Client: This site poses a chemical problem: a binder has to displace water from a mix of charged and oily groups and offer them something better. The target is peptidoglycan-binding protein ArfA from the Burkholderia cepacia complex, and the binder is a nanobody.

Target sequence: MLSERADHTYSQVSVTGFTDSVGSDDYNLALSKRRAESVAAYLKAHGLKTDSLTVTGRGKADPVASNATPEGRATNRRVEISLTR

Starting nanobody: DVQLVESGGGLVQPGGSLRLSCAASGRDFSTRAMGWFRQAPGKAREFVVAIAGGRIQADAVSLEGRFTISRDNAKNTVYLQINSLRPEDTAVYYCASAPGAEFGGVGYPSYYAYWGQGTLVTVSS

The two are predicted to dock like this:
Amino acid sequence: MLSERADHTYSQVSVTGFTDSVGSDDYNLALSKRRAESVAAYLKAHGLKTDSLTVTGRGKADPVASNATPEGRATNRRVEISLTR
Amino acid sequence: DVQLVESGGGLVQPGGSLRLSCAASGRDFSTRAMGWFRQAPGKAREFVVAIAGGRIQADAVSLEGRFTISRDNAKNTVYLQINSLRPEDTAVYYCASAPGAEFGGVGYPSYYAYWGQGTLVTVSS
């Protein structure tokens, strides 16, 4: 159970970046990885403790909304964080 | 029948921090997806961050690690910590609650059934 802060200790943390469908696969893989790295660095600087940290960019993969609409593309431009104790 | 009450908004200087709170009423808080959205004047409402179970999704463009979501199930409250505030963060911030716990779609406003009235954050020198 999470309490008030994101500074609790976790056994595994996964930070995965994603993009929308605009641009090349290689560009989006790099962009998504840089986004995930930025988030992970911030979390570590602000109290995240973990035995295992995985930082990944998946580019255009795994859309969660339609890339045909601006709203869907904005939703796909995301970072997902998974926290396991 | 979920009611959400945001608090913690106010006027802050650039570089400052705020913690927004969203107190939820009703049952099953711990199993619901909870999200934060914001709407600047003249702009569409945009996704900030959401949590469902142990998974968090955040807006990659605006987050840059400055926005942290946390959840306290004992208090039926979700928080948004906003650090290193910038003038472009000025917006009404809305807390939202989904009907269920599914993570897919948490970044999409139509996924959420319940919305708070919002709390205004103004960043100005």
């Amino acid at each position: 159970m999470l309490s008030e802060r994101a500074d609790h200790t976790y056994s595994q943390v996964s930070v995965t970046g994603f993009t929308d469908s605009v641009g090349s696969d290689d560009y989006n893989l790099a962009l998504s990885k840089r986004r995930a790295e930025s988030v992970a660095a911030y979390l570590k600087a602000h109290g995240l403790k973990t035995d295992s940290l995985t930082v990944t960019g998946r580019g255009k993969a795994d859309p969660v909304a339609s890339n045909a609409t601006p709203e869907g593309r904005a939703t796909n431009r995301r970072v997902e964080i998974s926290l396991t104790r | 029948d979920v009611q959400l009450v945001e608090s913690g908004g106010g006027l802050v200087q650039p570089g400052g921090s705020l913690r927004l709170s969203c107190a939820a009423s009703g049952r099953d808080f711990s199993t619901r997806a909870m999200g934060w959205f914001r709407q600047a004047p003249g702009k569409a409402r945009e996704f900030v961050v959401a949590i469902a179970g142990g998974r968090i999704q955040a807006d990659a463009v605006s987050l840059e690690g400055r926005f942290t979501i946390s959840r306290d199930n004992a208090k039926n409250t979700v928080y948004l910590q906003i650090n290193s505030l910038r003038p472009e963060d000025t917006a009404v911030y809305y807390c939202a609650s989904a009907p269920g716990a599914e993570f897919g779609g948490v970044g999409y406003p139509s996924y959420y059934a319940y919305w708070g009235q919002g709390t205004l954050v103004t960043v100005s020198s």

Consultant: Every structure and binding outcome we discuss comes from computational prediction, not measurement. Numbering runs sequentially along each chain, with no antibody scheme. The starting design, our current lead, has no reliably predicted position on ArfA.

Client: Should I expect Q to D at position 57, in the binder's CDR2 loop, to leave binding intact or change it?

Consultant: The prediction changes for the worse, so Q57 stays. The substitution shortens the side chain and adds negative charge, but neither design docks convincingly, so contacts cannot explain the loss.

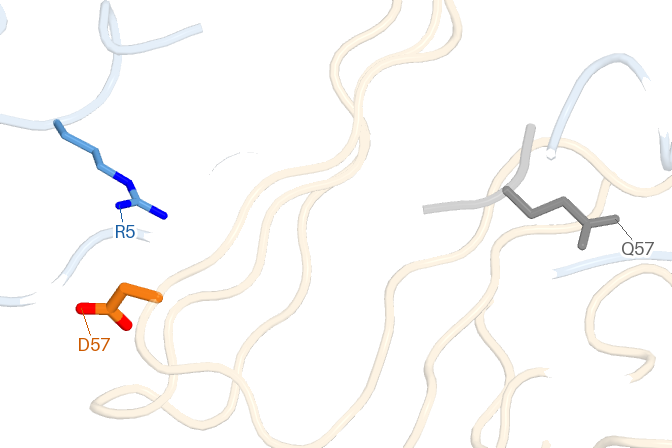
Q to D at position 57 near target R5, with the old binder laid onto the new pose, the old side chain gray, the new one orange and target residues blue. Dashes in these pictures mark polar contacts in a single prediction; some don't hold up in repeat predictions, and the text doesn't count them.

Client: How does binding shift, if at all, with I to F at position 56, also in CDR2?

Consultant: It shifts downward in the model, and I56 stays. A flat aromatic ring replaces a branched chain, with the binder's placement still uncertain.

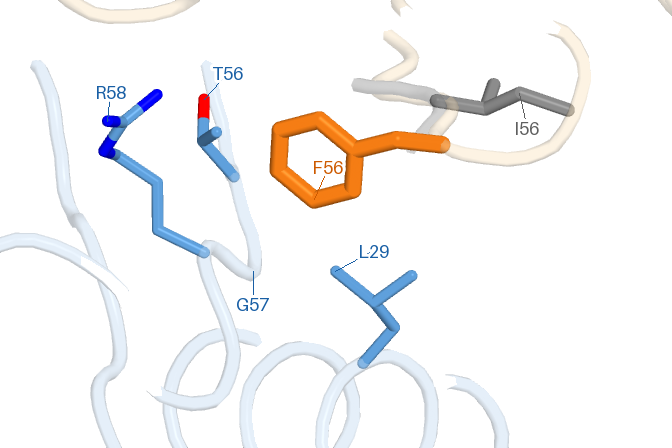
I to F at position 56 near target L29, T56 and R58, with the old binder laid onto the new pose.

Client: I claim that F to K at position 103, in CDR3, beats the current lead. Agree or disagree?

Consultant: Disagree; it is predicted to bind worse. Lysine trades an oily ring for a flexible positive charge, but there is no dependable interface to interpret.

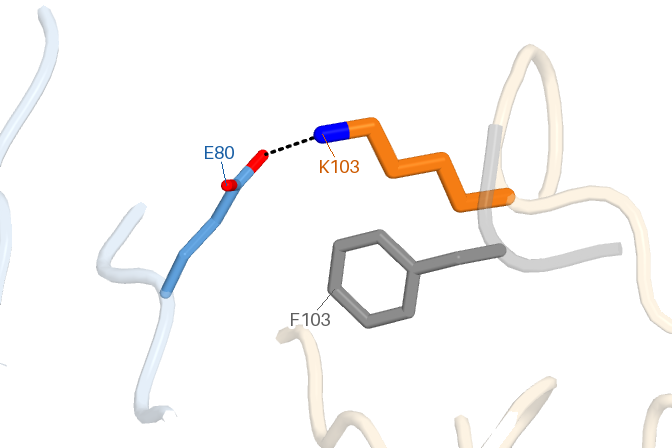
F to K at position 103, with target E80.

Client: Would F to I at position 103 be a step backward?

Consultant: Yes, predicted binding worsens, so F103 remains. The docking is unresolved, though the result suggests that oiliness alone is not enough here.

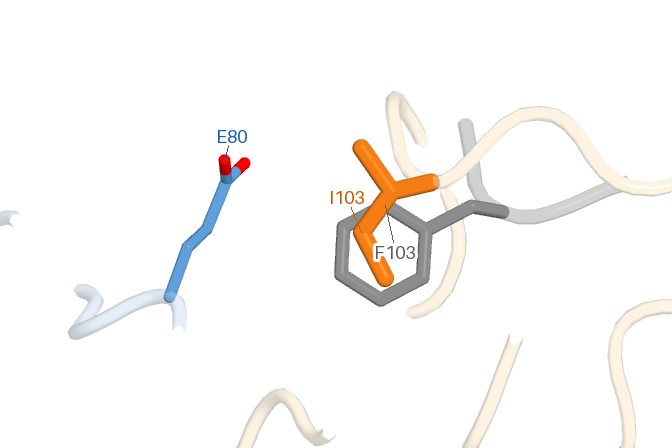
F to I at position 103, with target E80.

Client: Is I to Y at position 51, in CDR2, better, worse or the same?

Consultant: About the same, by prediction. The larger, more polar side chain leaves the binder without a settled position, and the current lead stands.

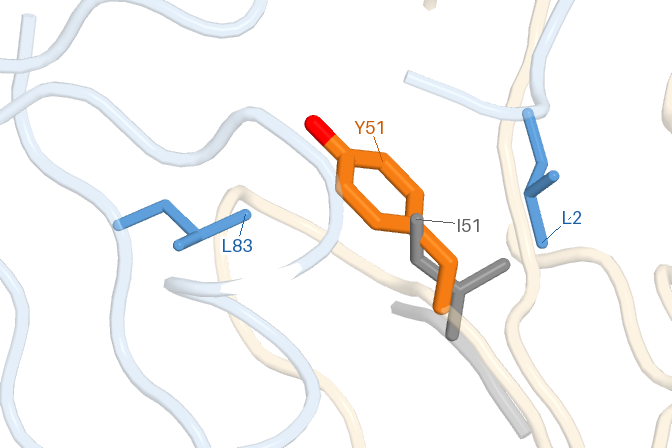
I to Y at position 51, with target L2 and L83.

Client: With G to Y at position 107, in CDR3, does the binder become less sticky?

Consultant: Yes, less sticky in the model, so G107 stays. Tyrosine adds bulk and restricts the backbone, but no trustworthy contacts show whether either matters.

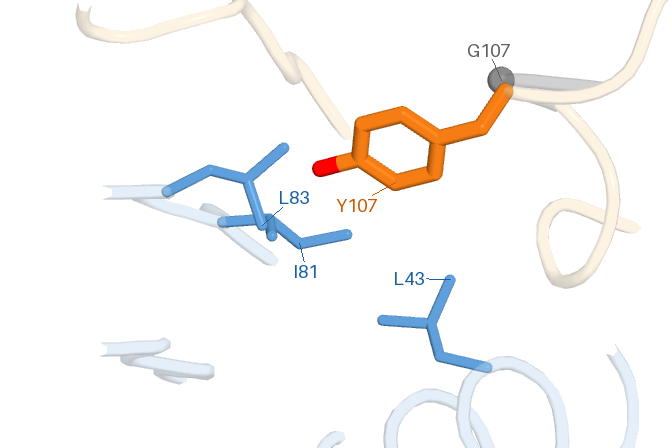
G to Y at position 107 near target L43, I81 and L83, with the old binder laid onto the new pose.

Client: Does I to M at position 56 leave binding intact?

Consultant: No, computed binding changes for the worse. Methionine is hydrophobic too, but unbranched and more flexible. With placement still unclear, the cause is unknown, and the starting design remains the current lead.

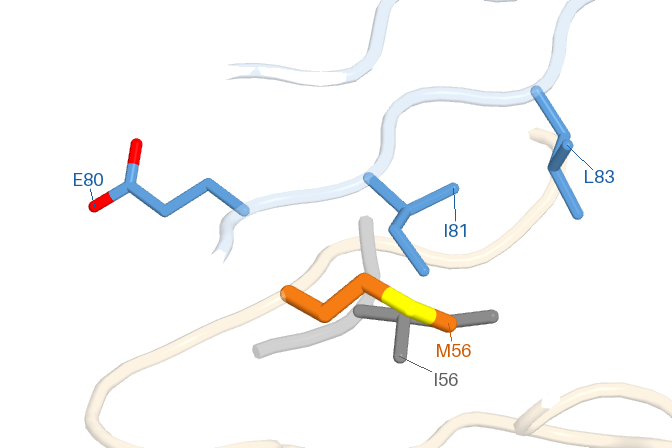
I to M at position 56, with target E80, I81 and L83.

Client: Which way does binding shift, if at all, with D to G at position 59, in CDR2?

Consultant: Upward, in the prediction, and G59 joins the current lead. The binder now has a credible position, with its A58 making a backbone hydrogen bond to V79 in a target strand. G59 itself only grazes target R77, so the benefit may come from removing an awkward acidic side chain or freeing the backbone.

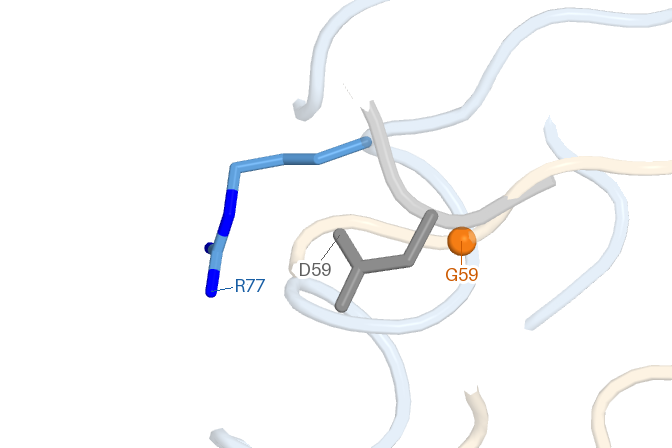
D to G at position 59, with target R77.

Client: Suppose I claim that A to L at position 58, in CDR2, makes a better binder. Do you agree?

Consultant: Agreed, it is predicted to bind better, and L58 is carried forward. It keeps alanine's backbone bond to target V79 and adds packing against target M1, V39, V79 and I81. Burying this oily patch, where helix meets strand, probably explains the gain. Elsewhere, binder T68 gains a hydrogen bond to the target's M1 backbone and binder S70 meets target S3, while binder N83 loses contact with target Y42.

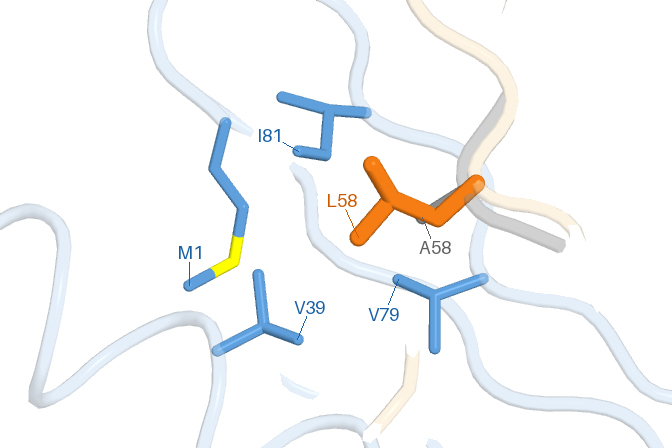
A to L at position 58, with target M1, V39, V79 and I81.

Client: Would I to R at position 56 set the binder back?

Consultant: Yes, predicted binding worsens sharply, so I56 stays. Isoleucine rests against target L2 and I81 and shares a backbone hydrogen bond with I81. With arginine, the binder no longer docks reliably, plausibly because a charge is costly to bury among hydrophobic neighbours.

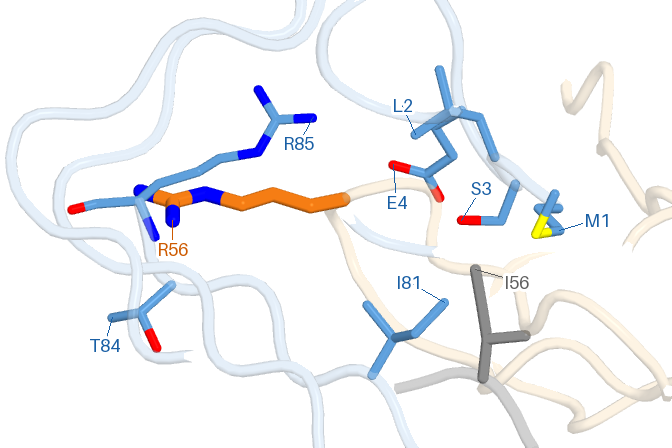
I to R at position 56 near target L2, E4 and I81, with the variant laid onto the earlier design's pose.

Client: Is Y to Q at position 108, in CDR3, better, worse or the same as the current lead?

Consultant: Far better in the model, and Q108 is kept. Tyrosine lies against target A65, whereas glutamine hydrogen-bonds to the backbone of target V64. This target loop seems to suit a slim polar partner for its backbone better than a broad ring.

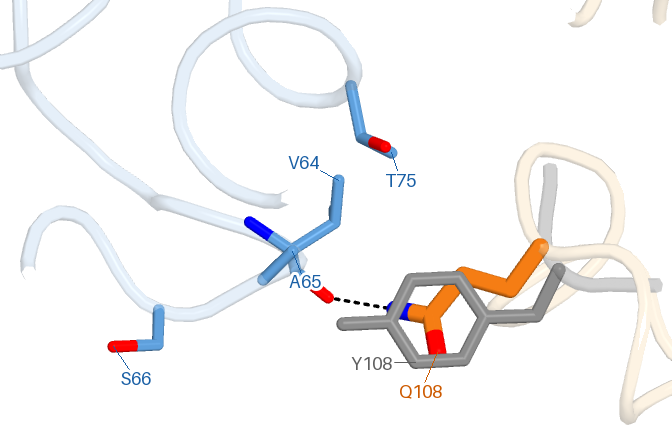
Y to Q at position 108, with target V64, A65, S66 and T75.

Client: Does F to M at position 103 make the binder less sticky?

Consultant: Yes, it is expected to be less sticky, so F103 stays. The ring leans on target E80, while methionine finds no lasting contact, and binder R55 loses its packing against target S82. Since lysine and isoleucine also fare worse, the rigid, flat shape may be what counts.

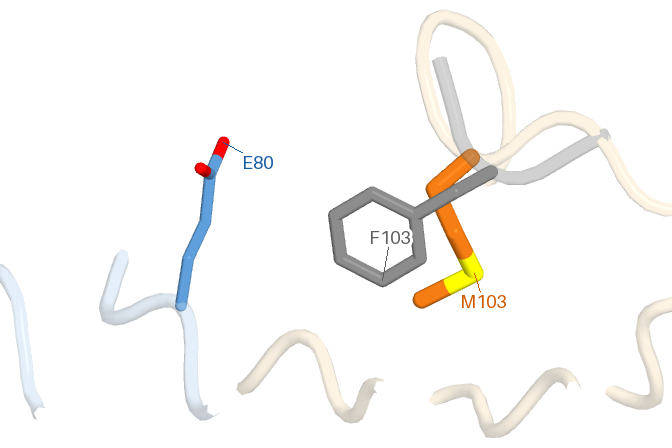
F to M at position 103, with target E80.

Client: Should L to W at position 58, together with Q to V at position 108, leave binding intact or change it?

Consultant: Predicted binding changes greatly for the worse, and neither is kept. The current lead has L58 on the target's oily patch and Q108 bonded to target V64; the variant has no dependable placement. Tryptophan may be too large, and valine's side chain cannot hydrogen-bond, but this trial cannot divide the blame.

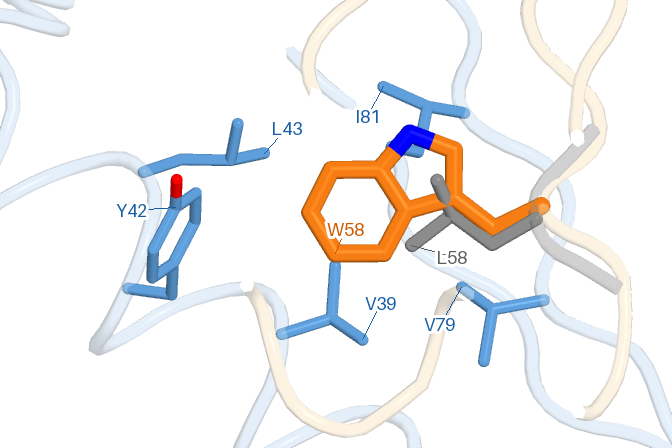
L to W at position 58, with target V39, Y42, L43, V79 and I81.

Client: How does binding move, if at all, with L to I at position 58?

Consultant: Downward in the prediction, so L58 remains. Isoleucine keeps the backbone bond and the packing against target V39, V79 and I81, and also touches target M1. The contacts do not explain the loss; branching nearer the backbone may fit less comfortably.

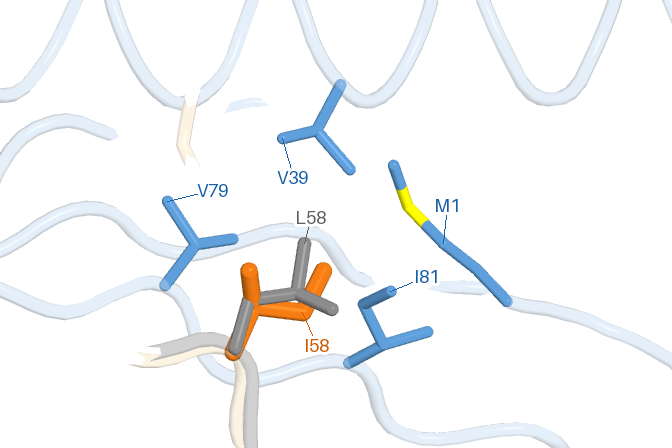
L to I at position 58, with target M1, V39, V79 and I81.

Client: My claim is that G to E at position 59 plus F to R at position 103 beats the current lead. Agree or disagree?

Consultant: Disagree; modelled binding is far worse, and both are dropped. Where glycine skims target R77, glutamate presses against target T75. Arginine loses the ring's contact with target E80 and finds no stable replacement. Binder R55 also loses its salt bridge to target E80, binder A60 its backbone bond to target R77, and binder L63 its packing against target R35. Either substitution could drive this wider disruption.

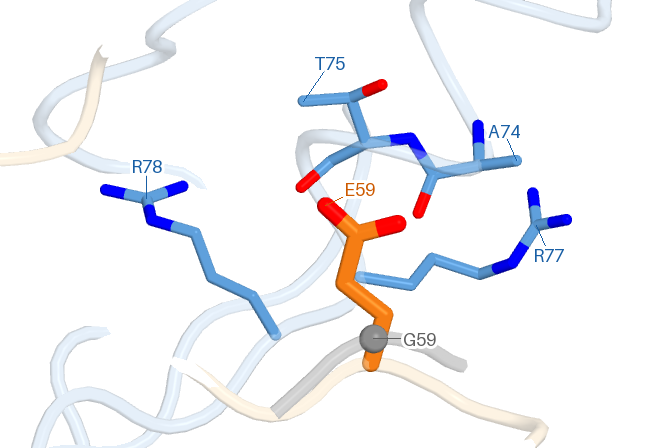
G to E at position 59, with target A74, T75, R77 and R78.

Client: Would Q to E at position 57 with L to A at position 58 be a step backward?

Consultant: Yes, a large one in the prediction, so the current lead stands. Binder Q57 lies along target R78 and binder L58 covers the oily patch, but the variant lacks a convincing docking. Alanine gives up leucine's earlier advantage, and an acid at 57 may hurt despite the nearby arginine. Their shares are unresolved.

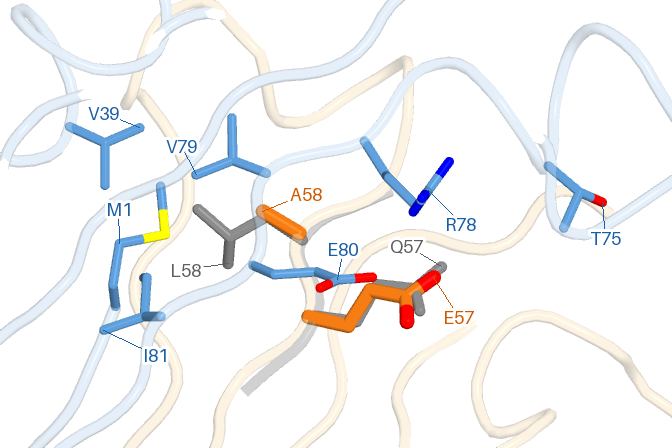
Q to E at position 57 and L to A at position 58, with target V39, R78, V79 and I81.

Client: Is I to V at position 56 better, worse or the same?

Consultant: Worse, as modelled, and I56 stays. Valine preserves the backbone bond to target I81 but packs against target L2 instead of I81, while binder L63 loses contact with target R78. Given the results for phenylalanine, methionine and arginine, this position appears to need isoleucine's size and shape as well as its oiliness.

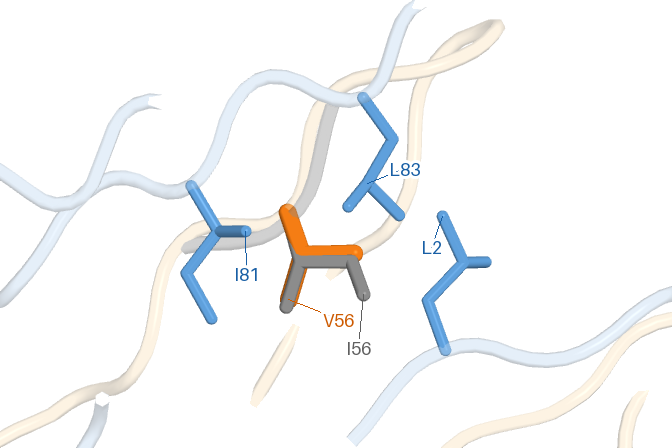
I to V at position 56, with target L2, I81 and L83.

Client: With G to N at position 54 in CDR2 and G to L at position 104 in CDR3, does the binder become less sticky?

Consultant: No, it is predicted to become stickier, and both enter the current lead. N54 retains glycine's backbone bond to target L83 and adds further hydrogen bonding to that residue's backbone. L104 settles against target V64, which glycine hardly reaches. Either contact could help, and neither substitution is tested alone.

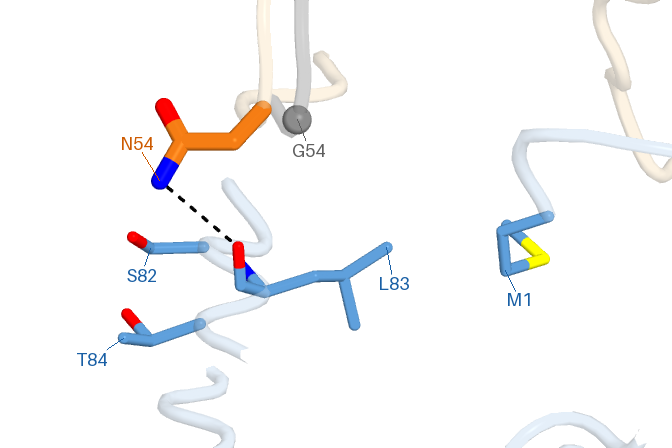
G to N at position 54, with target M1, S82, L83 and T84.

Client: Should I expect G to M at position 107 to preserve binding or change it?

Consultant: Expect a large change for the worse, so G107 stays. Glycine just brushes target T75. Methionine packs against target T75 and R78, and binder Q57 gains a hydrogen bond to the target's V79 backbone, but binder L104 loses target V64. As tyrosine also fares worse here, CDR3 may need glycine's smallness or flexibility to seat properly.

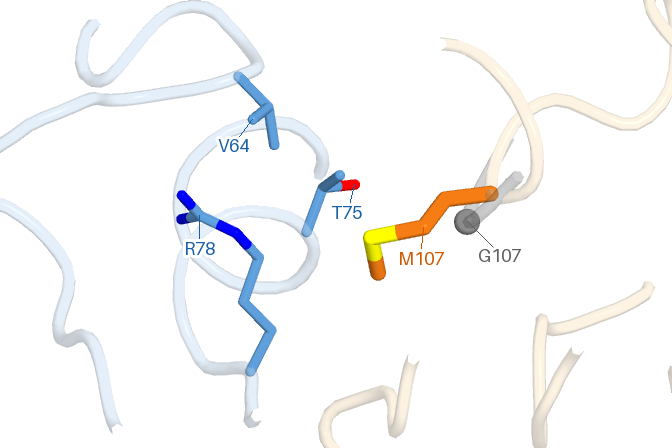
G to M at position 107, with target V64, T75 and R78.

Client: Which design comes out best overall?

Consultant: The one combining G to N at position 54, A to L at 58, D to G at 59, G to L at 104 and Y to Q at 108. It is predicted to bind far better than the start, with a confidently modelled interface.

Final sequence: DVQLVESGGGLVQPGGSLRLSCAASGRDFSTRAMGWFRQAPGKAREFVVAIAGNRIQLGAVSLEGRFTISRDNAKNTVYLQINSLRPEDTAVYYCASAPGAEFLGVGQPSYYAYWGQGTLVTVSS

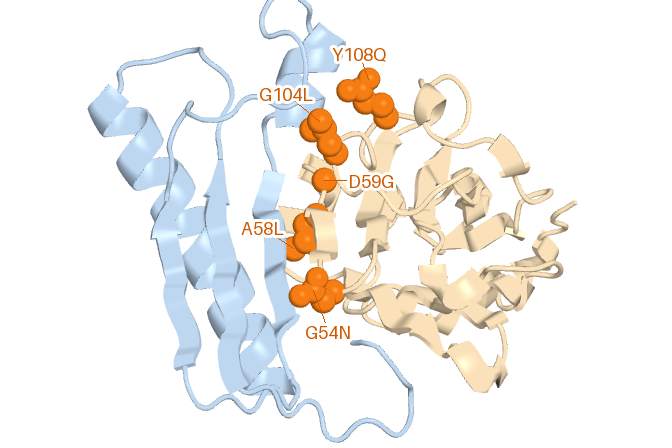
The whole final complex, with the target pale blue, the binder pale orange and side chains that differ from the start as orange spheres.

Client: So what does this target want from a binder?

Consultant: The predictions favor a CDR2 that pairs backbone to backbone with the target strand, binder positions 54, 56 and 58 meeting target L83, I81 and V79. Isoleucine at 56 and leucine at 58 cover the adjoining hydrophobic patch. Alongside, binder R55 forms a salt bridge with target E80, and binder Q57 rests on target R78.

In CDR3, they favor phenylalanine at 103 against target E80 and glutamine at 108 bonding to the target's V64 backbone. Leucine at 104 and asparagine at 54 are supported only as a pair. Framework contacts, untested by substitution, include binder L63 with target R35, R78 and V79, binder R19 with target E4, and binder N83 with target Y42.

The predictions also favor leaving binder positions 59 and 107 as glycine. They argue against a positive charge at 56, an acid at 57, losing the ring at 103 and adding bulk at 107. At 56 and 58, even close hydrophobic relatives fall short, so shape appears to matter along with oiliness.